# Antibody Fv variants against ribosomal protein uS19

The surface covered by the binder on small ribosomal subunit protein uS19 comprised a helical face, where phenylalanines lay among charged side chains, and the loops beside it. All structures and effects on binding described here were computed, and none was measured.

Target sequence: MSRSSKKGPFVDPKVFFKVQKAAETGSKEPIKTWARSCTIVPEFVNVTFMVHNGRQHIKVLVTEDMVGHKLGEFAPTRTFKGHGGKGKR

Starting Fv: VH: EVQLVQSGAEVKKPGESLKISCKGSGYNSRRAVTGWVRQMPGKGLEWMGLILILFSFTEYSPSFQGQVTISADKSITTAYLQWSSLKASDTAMYYCARLRYDESVFVGSWGQGTLVTVSS VL: DIVMTQTPLSSPVTLGQPASISCRSSQSLLNDEGVQVLSWLQQRPGQPPRLLIYEASTRYSGVPDRFSGSGAGTDFTLKISRVEAEDVGVYYCMQELGRPRTFGGGTKVEIK

Folding the sequences together gives this model.
């Protein structure tokens, strides 16, 4: 479990209920979300999300190995102008 | 209409266990979200945490993590708040509230409260 | 944690006169969907809290129109246009944007 999971997981009820609604309607449409900190739970397995990474939504298909991680871990941000990249010596 | 009915007042001694309940009716039990709030004597309101009843998934306020257990019985749309070992400082009124998920913001009905008194 | 600061702590009001309660948050309560995630609660003496206003300005079902909410960002106001005897109690603002959810310290409204 993550550091906050020693204090409990981060729950975003909106994400949970979007997944539940998709299951009820049989929708396979990717679920758009900004909730990068939401904990991935077993009910999310085989659900496709569009998780925002600060620039765009990244398609994330949840697998069993992802349970317990955060959605945002699978939609990484990228930085092109870090110190090491400029300071090639 | 939404109703939340809590279990009755409790008088306990330090070190005893306790489990209080909040039974909801008038809404879809598969989408039930129940929160718990503490009000210490003469004080304001404090958020304790919530449970998504269908999933039995909880989120605790950091100051209450490890201090209480929130649980549920989805077959009767009931949430529970539980102490394994009560302290005198747990003396308070405890409220449950329903949180609506479908409008992106929580708007709730409130239970009548359960007074817990812990004294020697 | 988002700190919620209410003023005044106590508001004695002549029956039939207006009351105004301020709530300030330590950070903006505007979410990504353009919603101000702030609620106002009323707690009458000896009773549980009752929702009055949600999303800063929307009255909950059954709440009289003498109650109105306004504000955005970090500054919010609850107004009672004409205070009635049944309005005595403690009023709380509550934010649901940040984790944990937090309440203001309360404002006691009392007659005279």
């Amino acid at each position: 479990m993550s550091r906050s999971s020693k204090k409990g997981p981060f729950v975003d009820p909106k994400v949970f209920f979007k997944v539940q609604k998709a299951a009820e309607t049989g929708s396979k449409e990717p679920i758009k979300t900004w909730a990068r900190s939401c904990t991935i739970v077993p009910e999310f397995v085989n659900v496709t999300f569009m998780v925002h990474n600060g620039r765009q939504h990244i398609k994330v298909l949840v697998t069993e190995d992802m349970v317990g991680h955060k959605l945002g871990e699978f939609a990484p941000t990228r930085t092109f102008k870090g110190h090491g990249g400029k300071g090639k010596r | 209409e939404v109703q939340l009915v809590q279990s009755g007042a409790e008088v306990k001694k330090p070190g005893e266990s306790l489990k209080i309940s909040c039974k909801g009716s008038g809404y879809n039990s598969r989408r039930a979200v129940t929160g718990w709030v503490r009000q210490m004597p003469g004080k304001g309101l404090e958020w304790m945490g919530l449970i998504l009843i269908l999933f039995s998934f909880t989120e605790y306020s950091p100051s209450f993590q490890g201090q209480v257990t929130i649980s549920a019985d989805k077959s009767i749309t009931t949430a529970y708040l539980q102490w394994s070992s009560l302290k005198a400082s747990d003396t308070a009124m405890y409220y449950c509230a329903r949180l609506r998920y479908d409008e992106s913001v929580f708007v709730g009905s409130w239970g009548q409260g359960t007074l817990v008194t812990v004294s020697s | 944690d988002i700190v919620m600061t209410q003023t005044p702590l106590s508001s004695p009001v002549t029956l039939g006169q207006p009351a105004s309660i301020s709530c300030r948050s330590s950070q903006s309560l505007l979410n990504d969907e353009g919603v101000q995630v702030l609620s106002w609660l009323q707690q009458r003496p000896g009773q549980p809290p009752r929702l009055l206003i949600y999303e800063a300005s929307t009255r909950y079902s059954g709440v009289p129109d003498r109650f109105s909410g306004s504000g955005a960002g970090t500054d919010f106001t609850l107004k009672i246009s004409r205070v009635e005897a049944e309005d005595v109690g403690v009023y709380y603002c509550m934010q649901e944007l940040g984790r944990p959810r937090t309440f203001g310290g309360g404002t006691k409204v009392e007659i005279k």

Numbering is sequential along each chain and follows no antibody scheme. Binder residues carry the prefix VH or VL, and unprefixed residues belong to the target. Each round applied several swaps to the reference, meaning the best design so far.

## The helix face and its flanking loops

Round 1 introduced VH R31K/F57D/Y101P. VH Arg31 had paired with Glu24 and, like VH Tyr101, rested on Phe17, while VH Phe57 lay against Phe16 and Val41. With these swaps, the predicted hold on the target loosened. No reliable pose emerged, but removing two aromatic rings from a largely nonpolar surface was a plausible cause.

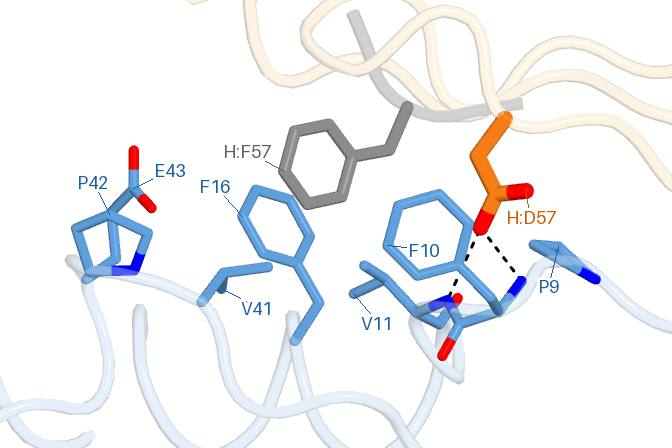
VH F57D near Val11, Phe16 and Val41, with the old side chain in gray, the new one in orange and target residues in blue. Each close-up shows one of several predicted models, with close polar atoms joined by dashes; the description keeps to bonds found in a majority of the models.

Round 2 tested VH F57W/S104D, enlarging the ring on Phe16 and Val41 and replacing a serine that grazed Lys14. By the model's reckoning, this variant was a weaker binder than the reference. Its placement was uncertain, so contacts could not show whether the added bulk or the charge was responsible.

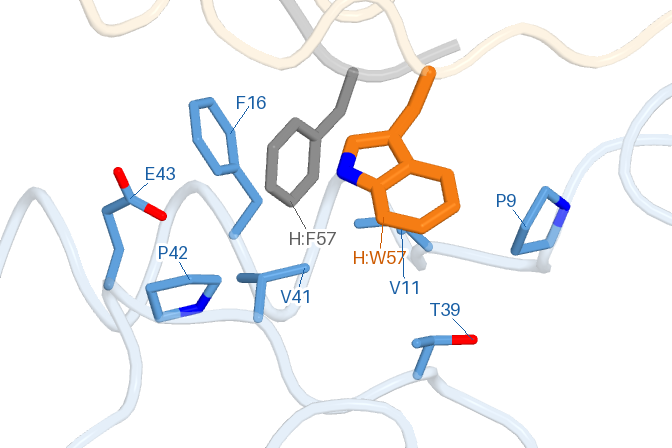
VH F57W with Val11, Phe16, Val41 and Glu43 of the target.

Round 3 combined VH R30K with VL E33P/R99K. The backbone of VH Arg30 had hydrogen-bonded to Gln20, VL Glu33 had formed a salt bridge with Lys14, and VL Arg99 had leaned on Phe10. The computed verdict for binding was impairment. The new contacts were unresolved, although proline could not have maintained the salt bridge.

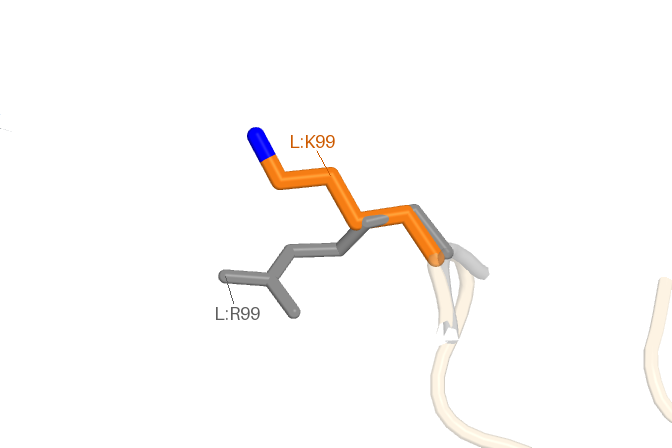
VL R99K, with the old binder laid onto the new pose and no target residue close enough to draw.

Round 4 made VH F55L/F57Y/R100Q, still on the starting design. Both phenylalanines had touched Phe16, with VH Phe55 also reaching Glu43 and VH Phe57 reaching Val41; VH Arg100 had no lasting contact. Provided all three swaps were present, the modelled hold tightened, and this variant became the reference.

In a shifted pose, VH Leu55 kept its predecessor's partners, VH Gln100 brushed Phe17, and VH Asn28 gained a hydrogen bond to Glu24. VH Tyr57 settled against Phe10 and Val11 and hydrogen-bonded to the Val11 backbone, as VH Glu59 gave up its own bond there. A better overall fit may have explained the gain, but no swap was isolated.

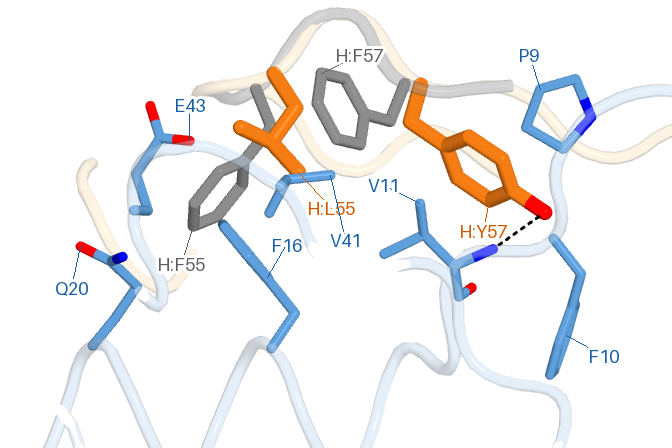
VH F55L/F57Y among Phe10, Val11, Phe16, Val41 and Glu43.

## The target lysines and the surrounding contacts

Round 5 joined VH D102S to VL D32E/E33R. VH Asp102 had touched Phe17 and paired with Lys21. Both VL residues had contacted Trp34, and VL Glu33 had bridged to Lys14 and Lys18. The variant entered the series as a large predicted regression from the reference. It lacked a dependable pose; losing two acidic partners of the lysines and adding a positive charge probably spoiled the electrostatic match.

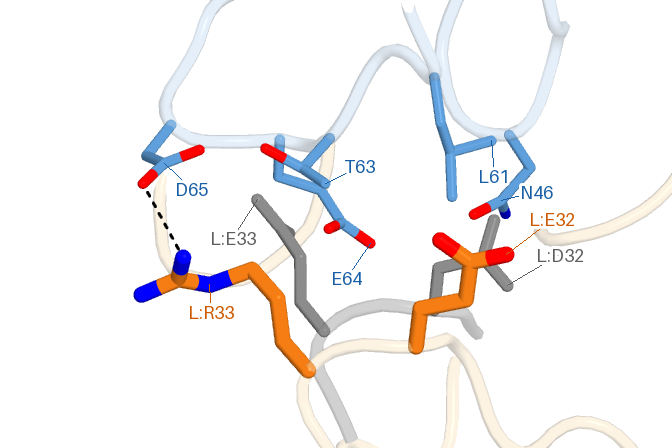
VL D32E/E33R, with the old binder laid onto the new pose, near Asn46, Leu61, Glu64 and Asp65.

Round 6 paired VH L54D with VL E33G, replacing a leucine on Phe16 and Gln20 and the glutamate serving Lys14 and Lys18. For this pair, predicted binding was far lower. The model could not place the binder with confidence. Either a carboxylate beside a phenyl ring or the missing salt bridges could have been costly.

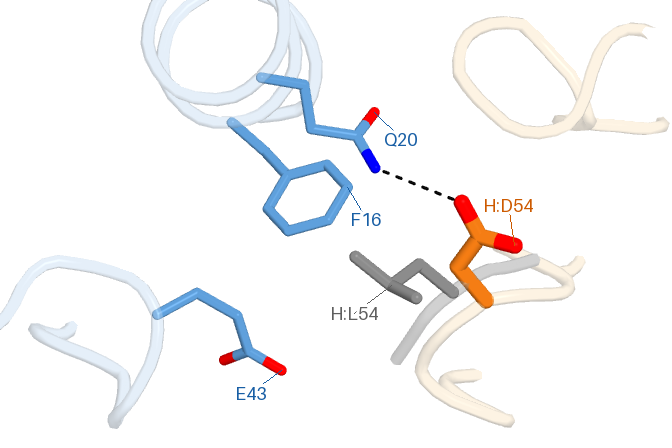
VH L54D beside Phe16, Gln20 and Glu43.

Round 7 examined VH N28Y/Y57L/Y101W. VH Asn28 had bonded to Glu24, VH Tyr57 had engaged Phe10 and Val11, and VH Tyr101 had covered Pro13, Lys14 and Phe17. With these swaps, the computed hold loosened sharply. No trustworthy geometry was obtained, so crowding of the helix by the larger tryptophan remained only one possible explanation.

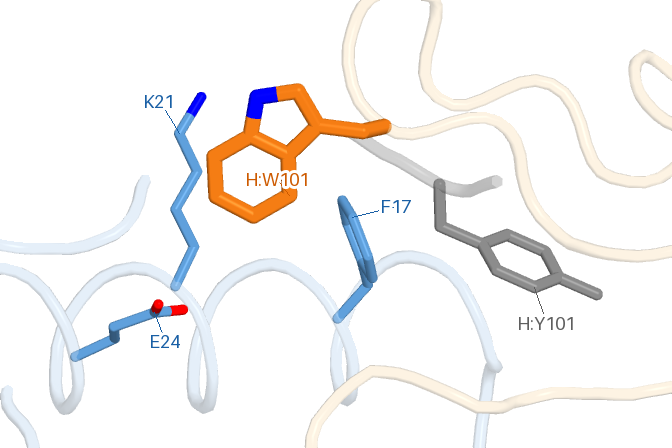
VH Y101W, with the old binder laid onto the new pose, near Phe17, Lys21 and Glu24.

Round 8 brought together VH E59F and VL E33I. The first glutamate had skimmed Phe10, Val11 and Pro13, whereas the second had engaged Lys14, Lys18 and Trp34. By the model's reckoning, the variant was a much weaker binder than the reference, and its pose was uncertain. Every replacement of VL Glu33 had now accompanied a decline, which suggested that its charge mattered, although it was never changed alone.

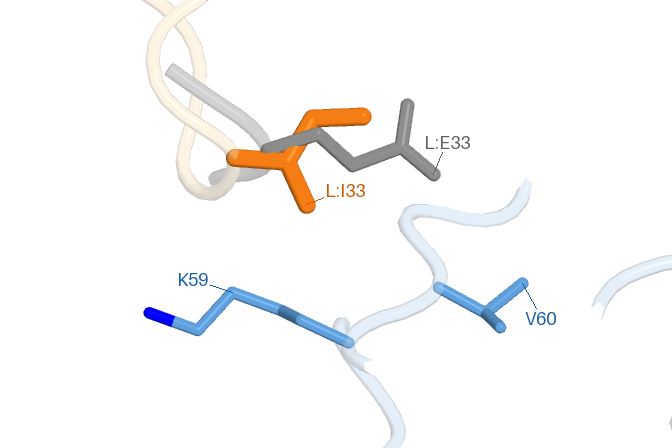
VL E33I, with the old binder laid onto the new pose, near Lys59 and Val60 of the target.

## The aromatic patches and their rim

Round 9 applied VH N28R/L52I to the round 4 design. VH Asn28 had hydrogen-bonded to Glu24, and VH Leu52 had sat on Pro13 and Phe16. The predicted verdict was a large improvement, and both swaps were carried forward.

VH Ile52 retained the same partners, while VH Arg28 made no steady contact in this model. The pose shifted, bringing VH Val33 onto Phe16 and Phe17 and VH Leu55 onto Val41, as VH Arg31 left Phe17 and Lys21. Isoleucine branches closer to the backbone than leucine and may have reseated the nonpolar surfaces, but the two contributions could not be separated.

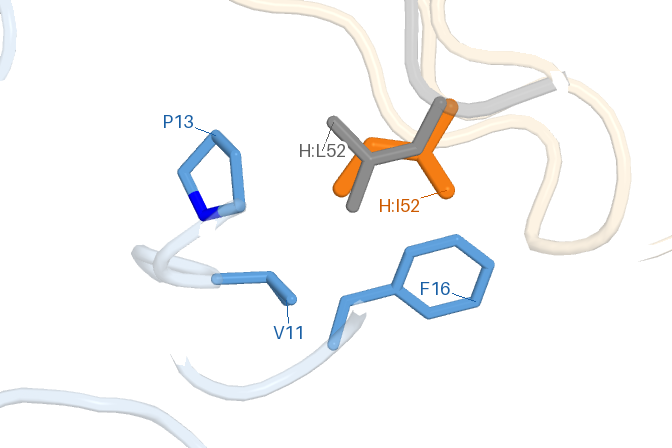
VH L52I with Val11, Pro13 and Phe16.

Round 10 tested VH R30I/R31V. VH Arg30 had only grazed Phe16, while VH Arg31 had lain against Gln20 and paired with Glu24. With both swaps present, the modelled hold stayed about the same, and the reference was kept. VH Ile30 made glancing contacts, and VH Val31 kept Gln20 without the salt bridge. That ion pair apparently contributed little, as is common where water competes for the charges.

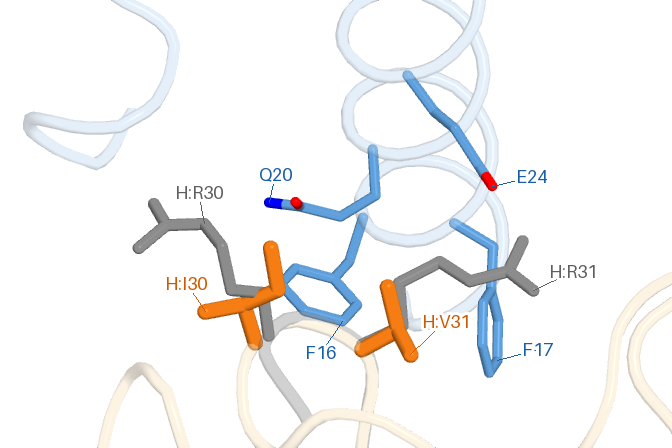
VH R30I/R31V alongside Phe16, Phe17, Gln20 and Glu24.

Round 11 introduced VH Y57R/Y101I, replacing one tyrosine on Phe10 and Val11 and another that now spanned Lys14, Phe17 and Lys18. This entry was a steep computed regression from the reference. In an altered pose, VH Arg57 still touched Val11 but lost Phe10 and the backbone hydrogen bond, and VH Ile101 scarcely reached Phe17. Isoleucine probably could not cover the helix as a broad ring did, though the arginine may have shared the blame.

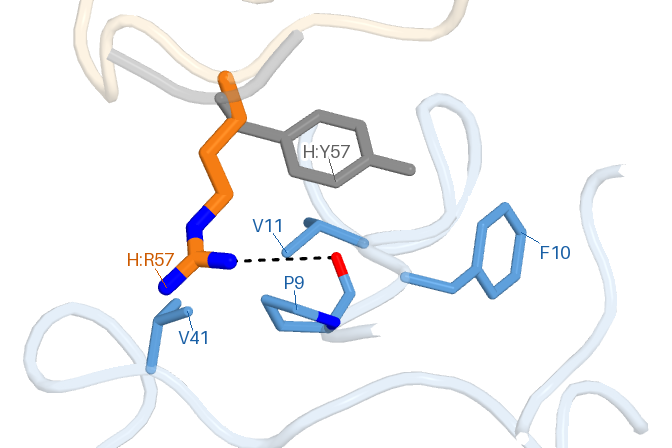
VH Y57R near Pro9, Phe10, Val11 and Val41.

Round 12 combined VH Q100E with VL D32G. The glutamine had brushed Phe17, and the aspartate had rested against Trp34. For this combination, predicted binding was much lower. VH Glu100 remained marginal to the interface, and VL Gly32 kept only a trace of the Trp34 contact. Glycine may have cost packing and also made the loop carrying VL Glu33 more flexible.

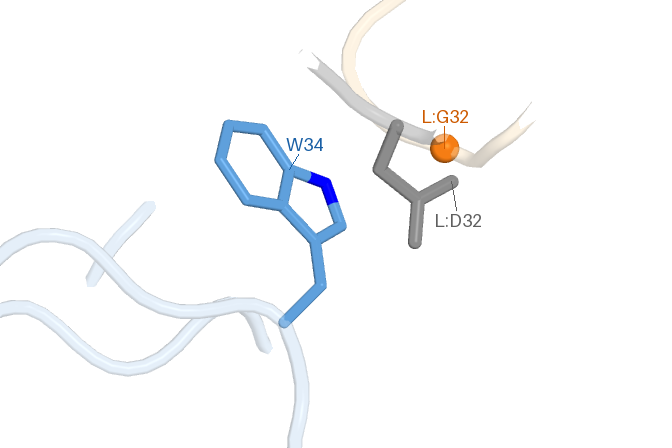
VL D32G next to Trp34.

## Lys14 and the CDR-H2 edge

Round 13 made VH E103R and VL N31D, at two positions that had each lightly touched Lys14. With these swaps, the predicted hold tightened, and the variant replaced the round 9 design as the reference. VL Asp31 formed a salt bridge with Lys14, while VH Arg103 stayed at its fringe. An extra acidic partner for the lysine was the likeliest explanation, although the aspartate was not tested alone.

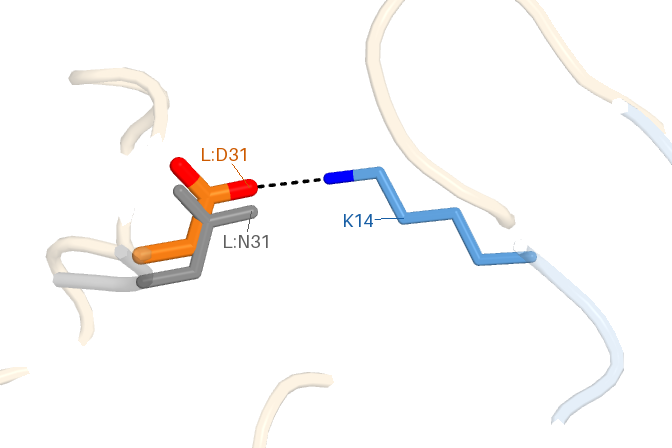
VL N31D next to Lys14.

Round 14 examined VH Y57V/L99Y. VH Tyr57 had contacted Phe10 and Val11, including the latter's backbone, and VH Leu99 had lain on Phe17. By the model's reckoning, the variant was about as good a binder as the reference, which was retained. VH Val57 kept only the packing against Val11, VH Tyr99 stayed on Phe17, and VH Leu55 gained Val11. Tyrosine at VH position 57 thus seemed dispensable here, perhaps because other contacts compensated.

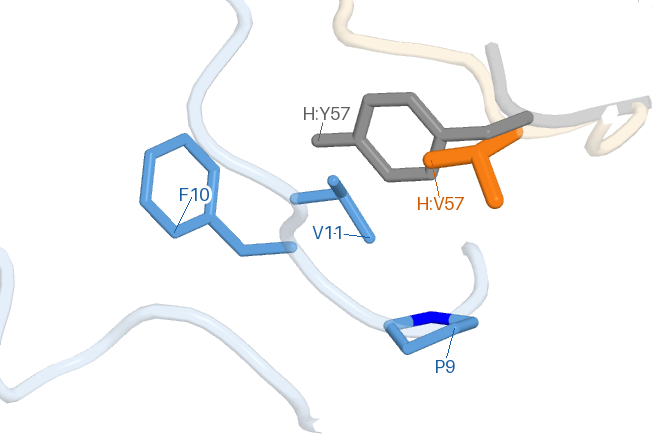
VH Y57V beside Pro9, Phe10 and Val11.

Round 15 tested VH L55I/Q100E. The leucine had touched Phe16, Val41 and Glu43, and the glutamine had skimmed Phe17. The computed verdict was essentially no change, and neither swap was adopted. VH Ile55 exchanged Phe16 for Val11, VH Glu100 still skimmed Phe17, and VH Tyr57 lost its bond to the Val11 backbone. Tolerance of VH Q100E here pointed to VL D32G as the larger liability in round 12, although the backgrounds differed.

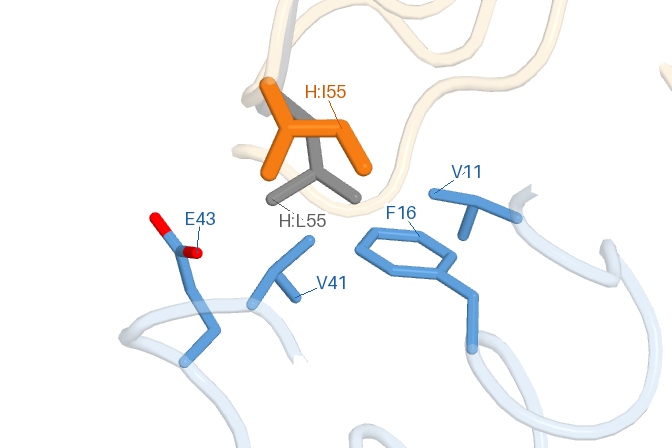
VH L55I among Val11, Phe16, Val41 and Glu43.

## The interface as a whole

The round 13 design ranked best overall, with predicted binding far better than that of the start and a confidently modelled interface. It carried VH N28R/L52I/F55L/F57Y/R100Q/E103R and VL N31D.

Final Fv: VH: EVQLVQSGAEVKKPGESLKISCKGSGYRSRRAVTGWVRQMPGKGLEWMGLIIILLSYTEYSPSFQGQVTISADKSITTAYLQWSSLKASDTAMYYCARLQYDRSVFVGSWGQGTLVTVSS VL: DIVMTQTPLSSPVTLGQPASISCRSSQSLLDDEGVQVLSWLQQRPGQPPRLLIYEASTRYSGVPDRFSGSGAGTDFTLKISRVEAEDVGVYYCMQELGRPRTFGGGTKVEIK

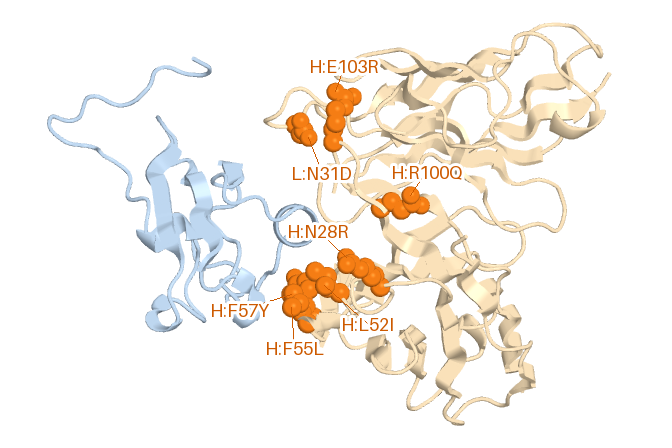
The final complex, with the target in pale blue, the binder in pale orange and side chains that differ from the start as orange spheres.

The predictions favored a nonpolar center with an acidic flank. Aliphatic side chains at VH positions 33, 52, 54 and 55 surrounded Phe16, while VH Leu99, VH Tyr101 and VH Val105 covered Phe17. VH Tyr57 and VL Arg99 met Phe10. On the flank, VL Asp31 and VL Glu33 paired with Lys14, the glutamate also reached Lys18, and VL Asp32 rested on Trp34.

There was more latitude elsewhere. VH Arg28 and VH Arg31 both paired with Glu24 in the final model, but the latter bridge had proved expendable in an earlier prediction. Isoleucine at VH 55, valine at VH 57 and tyrosine at VH 99 were also tolerated in the combinations tried.

Although swaps were always judged in groups, the predictions argued against charged residues at VH 54 or 57, glycine at VL 32, and replacement of VH Tyr101 or VL Glu33. They favored compact nonpolar side chains around Phe16, a tyrosine across Phe17, and carboxylates facing the target's lysines.